A tyrosine in a loop of the target lay at the heart of this site, with the binder's third helix resting against it. That target was a DUF4920 domain-containing protein from unclassified Flavobacteriales, and the binder was a 64-residue minibinder.

Target sequence: MKKISYFILFILLASCSNQNTELQIFGNQEMTEEGKITTKELLQTLSTEDSAFVKVEAVINSICQKKGCWMYVDLGEENEMLVRFKDYGFFVPMQASGKTAVIEGLAKVETLSVEWLKHLKEDANAPQEEIDAITEPETIYSISEATGVMIY

Starting binder: QGFFSHEERLDIMEEFMRDARELGASEAVLDAMQDYYDRFRNDPDNIEAQRQHMELFHRQFPNQ

The predicted pose of the binder on its target:
């Protein structure tokens, strides 16, 4: 019985060195994982609320290749969420695509009307065929002012 | 990595103006970005000017 106790204590003392080499925090340096939710929980919340302040864990699909000033994260169910950072005060590494992130911020869902989607195409001088092809509204998920991001 | 300093934000805004020109932004857009840049350079507390500069870029070039 005494030999098992010394072995357990030794293992606990040795385990501290492995946690600090892979986690990076951007923006709010006091951010923790406490209270994080899944993307499924986020989609469920946003099905009944227009917005919710969250910490959501999601896989990064793509990142701005010029500065890392925005990213798309996978929400599952063929949905993506556009993430931008509060006051453009921090960015994320451009090489972080495919990694898991925890994002802190106000998540929103919007439905863009057909009229609004056509207006955007007109402003971009899109061909009339593209404008006429817009027949259904679009659902947009975003965090426009993320206060912090953890990346694993 | 914490938040950018005032000088880092100015450098980033200059890079985004160069990018906007290379991507074919109109002179009206470039002039508006320059005006926001000047407002922020002259008043470091005017984060709204820096935010508007960046929002104008992303509105013009949403995939960049």
């Amino acid at each position: 019985m005494k030999k098992i106790s010394y072995f357990i204590l030794f293992i606990l003392l040795a385990s501290c060195s492995n946690q600090n080499t892979e986690l990076q925090i951007f923006g709010n340096q006091e951010m923790t994982e406490e209270g994080k939710i899944t993307t499924k929980e986020l989609l469920q919340t946003l099905s009944t609320e227009d917005s919710a302040f969250v910490k959501v864990e999601a896989v990064i699909n793509s990142i701005c290749q010029k500065k890392g000033c925005w990213m798309y994260v996978d929400l599952g169910e063929e949905n993506e969420m556009l993430v931008r950072f509060k006051d453009y005060g921090f960015f994320v590494p451009m090489q972080a695509s495919g990694k898991t992130a925890v994002i802190e911020g106000l998540a929103k869902v919007e439905t863009l009307s057909v009229e609004w989607l056509k207006h955007l195409k007109e402003d971009a001088n899109a061909p009339q065929e593209e404008i006429d092809a817009i027949t259904e509204p679009e659902t947009i998920y975003s965090i426009s002012e993320a206060t912090g991001v953890m990346i694993y | 990595q914490g938040f950018f300093s005032h000088e880092e934000r100015l450098d980033i805004m200059e890079e985004f103006m160069r990018d906007a020109r290379e991507l074919g932004a109109s002179e009206a857009v470039l002039d508006a970005m320059q005006d926001y840049y000047d407002r922020f350079r002259n008043d470091p507390d005017n984060i709204e000017a820096q935010r508007q500069h960046m929002e104008l870029f992303h509105r013009q070039f949403p995939n960049q």

Every structure here was predicted, and every outcome came from a model's scoring of the interface, unconfirmed by experiment.

The tyrosine, Y88, belonged to a target loop stretch running from D87 to F91. The binder's opening loop lay along G89, F90 and the segment around G27, while its first helix reached F91 and the lysines K66 and K67.

## Step 1: Positions 3 and 58

The first edits to the binder were F3→L and H58→L. In the opening loop, F3 had touched the target's G27, N28, G89 and F90, while H58, in helix 3, lay against its R84 and Y88.

The pair ranked better and became the current lead. L3 kept only G89, and L58 had the same partners as the histidine. Leucine may have suited the tyrosine ring and the arginine's hydrocarbon stem, but neither edit was tested alone.

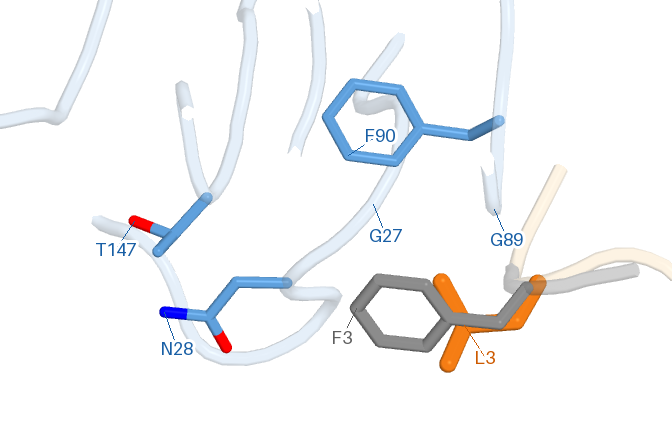
F3→L near target G27, N28, G89 and F90, with the old side chain gray, the new one orange and target residues blue. Only one of the repeated predictions is pictured each time, with dashes for its possible hydrogen bonds; the description keeps to bonds found in a majority of the models.

## Step 2: Positions 3, 12 and 47

Next came L3→M, I12→M in helix 1, and I47→L in helix 3. The old residues had met the target's G89, F91 and D87, respectively.

This variant was far inferior by the score and was dropped. M3 added F90 and M12 still reached F91, but L47 only grazed D87. Perhaps the isoleucines' branched shape mattered, though such modest contact changes hardly explained the size of the fall.

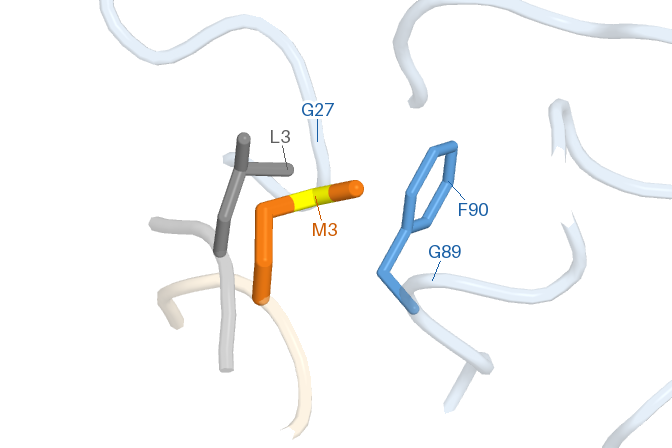
L3→M beside target G27, G89 and F90.

## Step 3: Positions 16, 51 and 58

F16→Y changed a helix 1 residue that leaned on the target's K67. In helix 3, R51→T replaced a neighbour of target D87 and Y88, and L58→K a neighbour of R84 and Y88.

The design ranked far worse, so the current lead stood. The binder could not be placed reliably, leaving no contacts to interpret. A lysine near the positive R84 and a shortened side chain at 51 were both plausible liabilities.

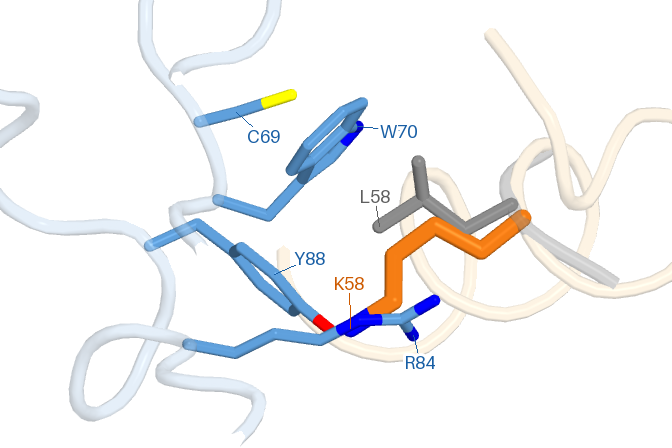
L58→K, overlaid on the earlier design's pose, with target C69, W70, R84 and Y88.

## Step 4: Positions 1, 3 and 50

This step combined Q1→M, L3→Y and Q50→Y. Q1 had touched the target's F26 and made backbone hydrogen bonds to G27 and Q29. L3 sat against target G89, and Q50, in helix 3, hydrogen-bonded to the backbone of D87.

The result was superior by the score, and all three edits were carried forward. M1 added a backbone bond to target I25. Y3 covered G27, G89 and F90 and hydrogen-bonded to the T147 backbone, while Y50 lay against Y88 and bonded to its backbone. Elsewhere, binder F16 gained target C69, R9 lost its bond to D87, and R51 left Y88. Tyrosine's pairing of a broad ring with a hydroxyl may have helped, though the credit could not be divided.

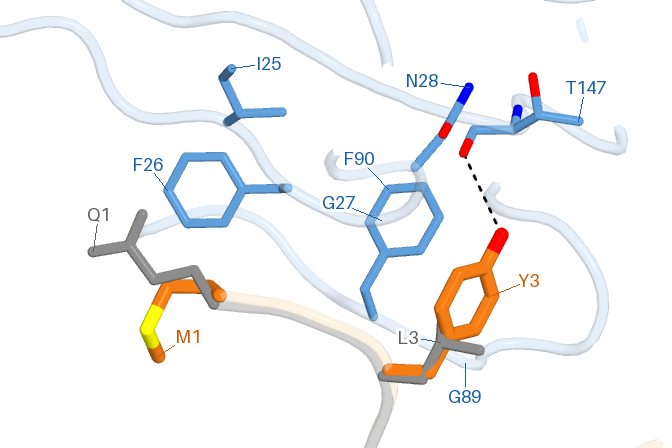
Q1→M and L3→Y with target I25, F26, G27, G89, F90 and T147.

## Step 5: Positions 4, 55 and 63

Here the edits were F4→S, E55→W and N63→Y. The loop residue F4 had nestled against target G89, F90 and F91, pairing backbones with G89. E55, in helix 3, hydrogen-bonded to target Y88, and N63, in the tail, just brushed W70.

The variant ranked far worse and was discarded. No trustworthy arrangement of the complex emerged. Losing the F4 ring or the E55 hydrogen bond could each have undermined the hold on the central loop.

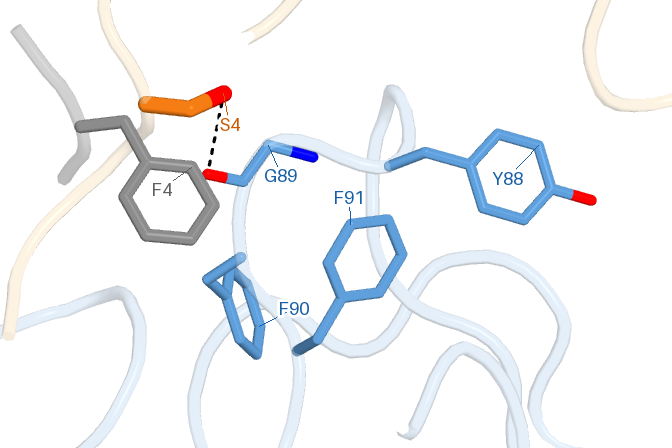
F4→S beside target Y88, G89, F90 and F91.

## Step 6: Positions 12, 15 and 19

Helix 1 received I12→K, E15→I and D19→R. I12 had rested on the target's F91, E15 lay along K67, and D19 formed a salt bridge with that same lysine.

By the score this was far inferior, and nothing was kept. The binder's placement was uncertain, but charge offered a likely explanation: the helix had lost acids and gained positive groups while facing target lysines and a hydrophobic ring.

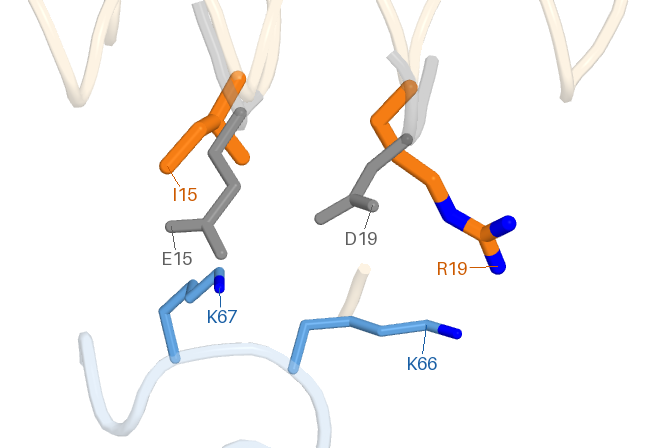
D19→R and E15→I opposite target K66 and K67.

## Step 7: Positions 1, 15 and 16

M1→L, E15→D and F16→I followed. M1 had touched target F26, with backbone bonds to I25, G27 and Q29. E15 and F16 both met target K67, and F16 also reached C69.

The ranking was essentially unchanged, and the current lead stayed. L1 lost the I25 bond and I16 lost C69, while D15 made a salt bridge with K67. Either these changes mattered little or they offset one another.

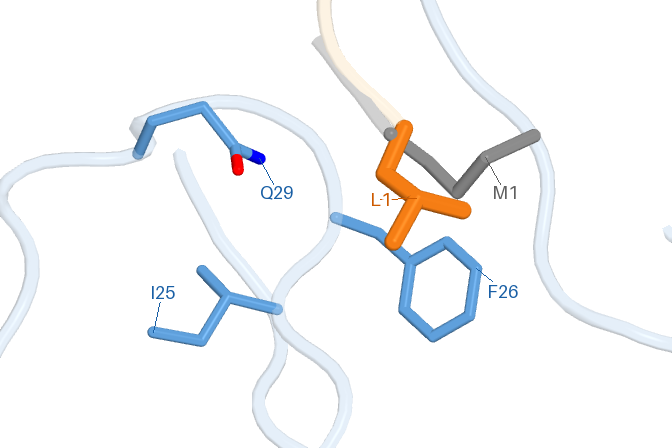
M1→L near target I25, F26 and Q29.

## Step 8: Positions 1 and 51

M1→Q restored the original residue beside target F26, and R51→K altered the side chain lying against target D87.

The variant came out about level with the current lead and was not adopted. Q1 reproduced the methionine's contacts, probably because they ran mostly through the backbone. K51 formed a salt bridge with D87, and binder Q64 picked up target K66. A long, positive side chain appeared sufficient at 51.

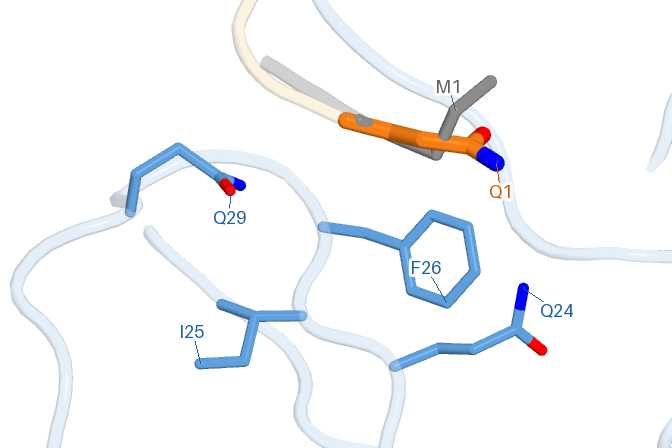
M1→Q with target Q24, I25, F26 and Q29.

## Step 9: Positions 50 and 64

Y50→Q replaced the tyrosine that touched target Y88 and bonded to its backbone. Q64→F changed the binder's last residue, which had only skimmed target C64, Q65, K66 and W70.

This pair ranked worse and was set aside. Q50 returned to the D87 backbone, and F64 settled against C64, K66 and K67. Binder R9 regained its bond to D87, F16 reached F91, and R51 met Y88 again. The added contacts thus brought no net benefit, possibly because Y50 was worth more, although F64 might itself have been unfavorable.

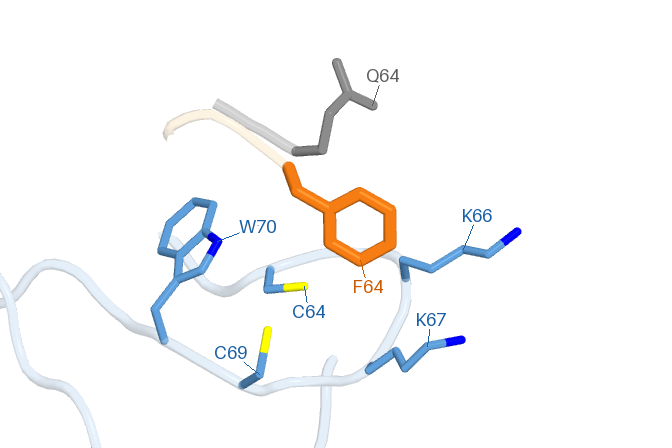
Q64→F among target C64, K66, K67, C69 and W70.

## Step 10: Positions 12, 15 and 64

The next combination was I12→V, E15→D and Q64→R. I12 had contacted target F91 and E15 target K67, while Q64 hovered at the edge of the patch around K66.

The score hardly moved, and the current lead was retained. V12 still met F91, D15 added a salt bridge to K67, and R64 remained peripheral. A smaller branched hydrophobic residue seemed acceptable at 12, as did a shorter acid at 15.

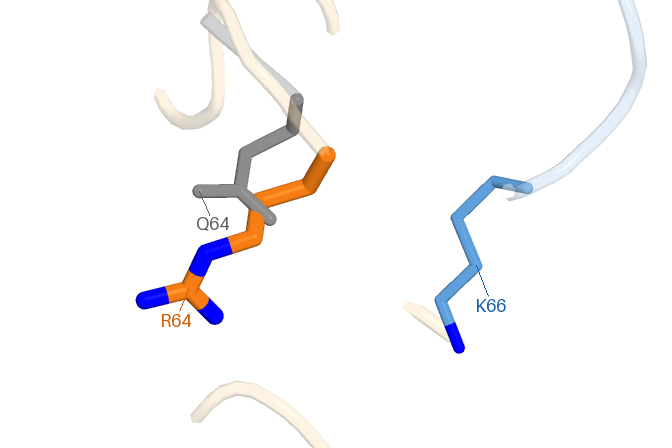
Q64→R near target K66.

## Step 11: Positions 50, 58 and 64

Y50→Q appeared again, now with L58→I and Q64→M. Y50 and L58 had both flanked target Y88, with L58 also touching R84, whereas Q64 was only loosely engaged.

The design proved far inferior by the score and went no further. Q50 and R9 bonded to the target's D87 backbone, I58 traded R84 for C69, and binder F16 lost C69. M64 touched target K66 and paired backbones with Q65. Disturbing a second neighbour of Y88 may have compounded the loss of Y50.

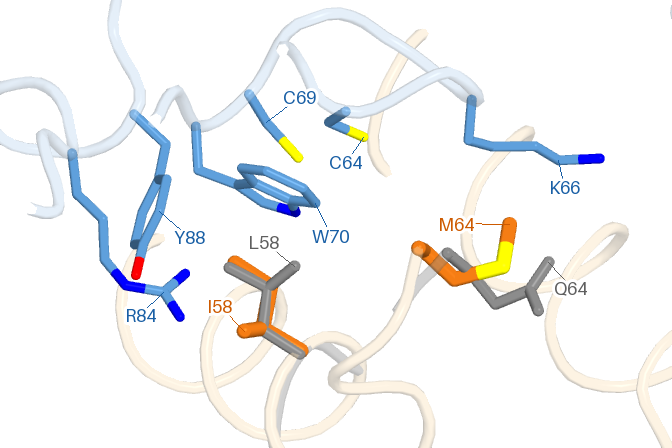
Q64→M and L58→I, with the old binder overlaid on the new pose, near target K66, C69, R84 and Y88.

## Step 12: Positions 15, 51 and 55

E15→D came with R51→G and E55→A. E15 had lain against target K67 and R51 against D87, while E55 touched and hydrogen-bonded to Y88.

These edits ranked far worse and were not kept. D15 stayed on K67, but G51 and A55 made only faint contact with Y88. Since D15 had been tolerated twice, the helix 3 truncations were the likelier cause, through lost contacts or glycine's tendency to loosen a helix.

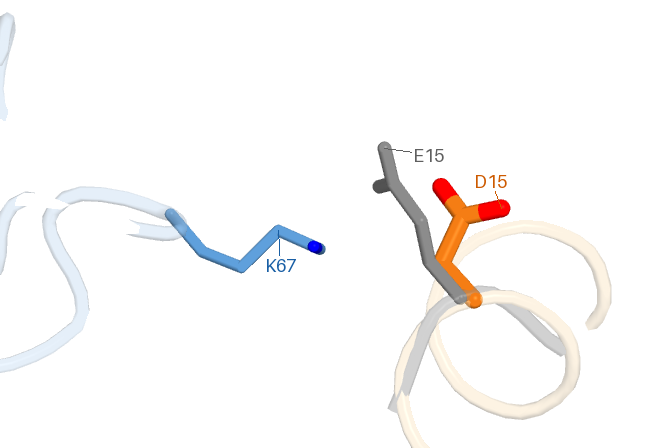
E15→D beside target K67.

## Step 13: Positions 1, 16 and 54

This step brought M1→L, F16→W and M54→W. M1 had run alongside target F26, F16 touched K67 and C69, and M54, in helix 3, rested on Y88.

The current lead held, as the variant was far inferior by the score. W54 spread across target C69, Y88 and F91, and W16 exchanged C69 for K66. L1 lost the I25 bond, and binder D19 its salt bridge to K67. With L1 tolerated earlier, crowding by the tryptophans was a reasonable suspicion.

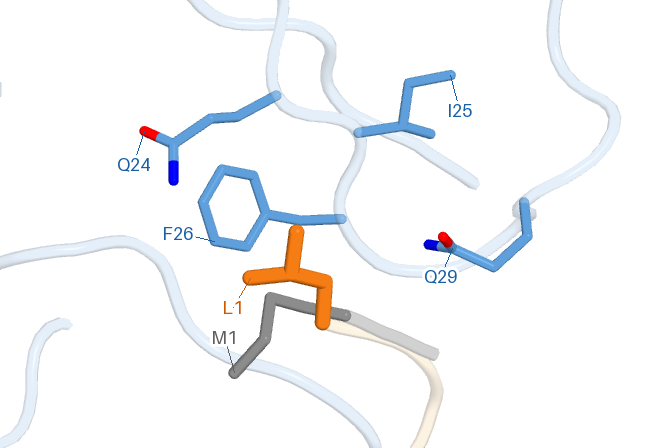
M1→L alongside target Q24, I25, F26 and Q29.

## Step 14: Positions 15, 47 and 51

E15→D, facing target K67, was joined by I47→Y and R51→V. Both I47 and R51 had pressed against target D87.

The combination ranked far worse and was abandoned. The prediction settled on no dependable binding mode. Valine lacked the reach and charge to complement D87, in keeping with the earlier threonine and glycine variants, but the bulkier residue at 47 could also have contributed.

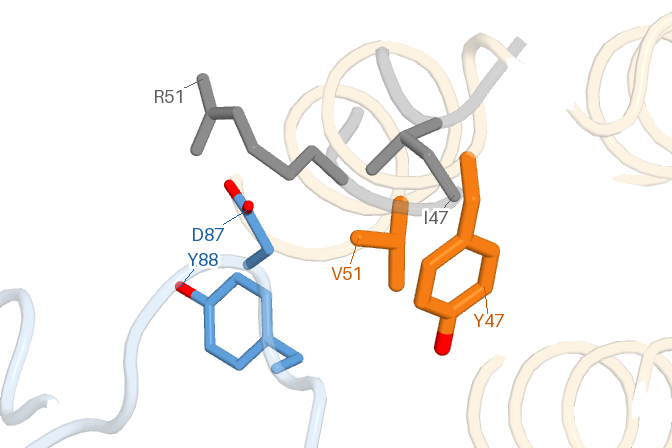
R51→V and I47→Y, superimposed on the earlier design's pose, with target D87 and Y88.

## Step 15: Positions 1, 50 and 63

Then came M1→S, Y50→E and N63→L. M1 had made backbone bonds around target F26, Y50 engaged Y88, and N63 scarcely reached W70.

The score placed this variant far below the current lead, which remained. Its position on the target was unresolved. Glutamate at 50 would have removed a ring and put negative charge near target D87, making it a plausible but unproven cause.

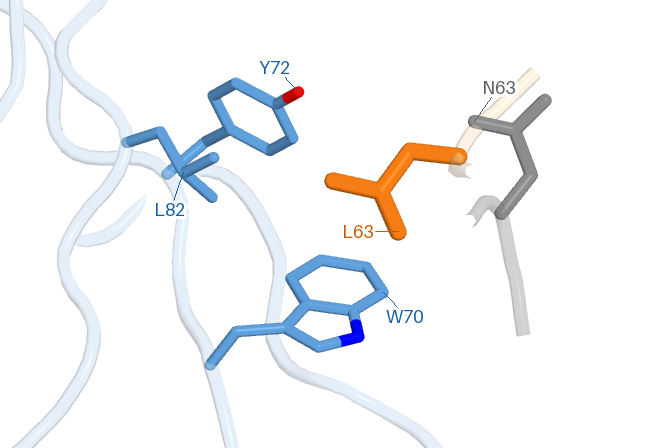
N63→L, overlaid on the earlier design's pose, near target W70, Y72 and L82.

## Step 16: Positions 1, 2 and 19

The edits were M1→P, G2→N and D19→A. M1 had touched target F26 and bonded to I25, G27 and Q29. G2 lightly brushed target G27, Q29, G89 and F90, and D19 held a salt bridge with K67.

This design ranked better and became the current lead. P1 merely grazed G27, N2 only skimmed Q29 and G89, and A19 lay against K66. Binder Y3 also lost its bond to target T147. The contacts did not explain the gain, although alanine's preference for helices might have contributed.

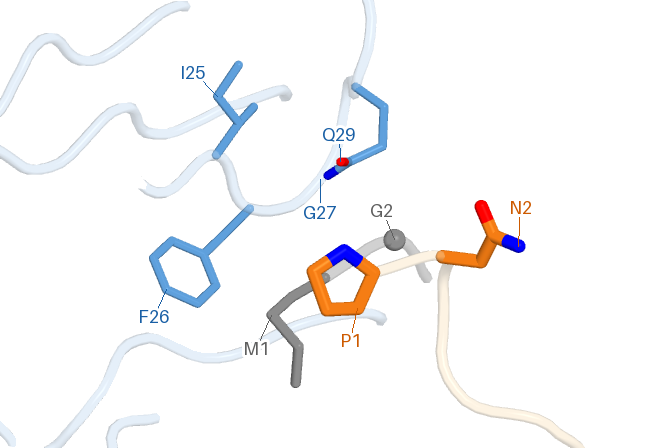
M1→P and G2→N with target I25, F26, G27 and Q29.

## The overall best

The step 16 design was the best overall and ranked far better than the start, with a confidently predicted interface. It carried Q1→P, G2→N, F3→Y, D19→A, Q50→Y and H58→L.

Final binder: PNYFSHEERLDIMEEFMRAARELGASEAVLDAMQDYYDRFRNDPDNIEAYRQHMELFLRQFPNQ

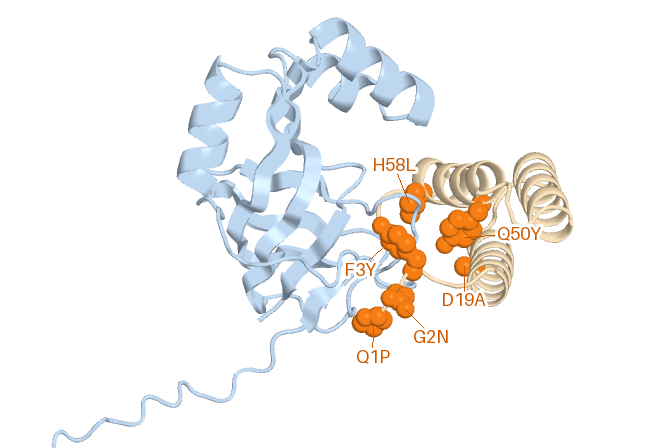
The whole final complex, with the target pale blue, the binder pale orange and side chains that differ from the start as orange spheres.

## What the target wanted

The predictions favored a binder that surrounded target Y88 from helix 3, with tyrosine at 50, methionine at 54, a hydrogen-bonding glutamate at 55 and leucine at 58. Beside target D87, they favored isoleucine at 47 and a long, positive residue at 51. Target G89 to F91 was best covered by aromatic rings at binder positions 3 and 4 and a branched hydrophobic residue at 12. Target K67 suited an acid at 15 and phenylalanine or isoleucine at 16. The hydrogen bonds at binder position 1 and the salt bridge at 19 appeared dispensable.

Because edits always came in groups, these preferences remained inferences. The predictions disfavored designs that removed F4 or Y50, put small residues at 51 or 55, introduced tryptophans at 16 and 54, or set positive charge at 12, 19 or 58.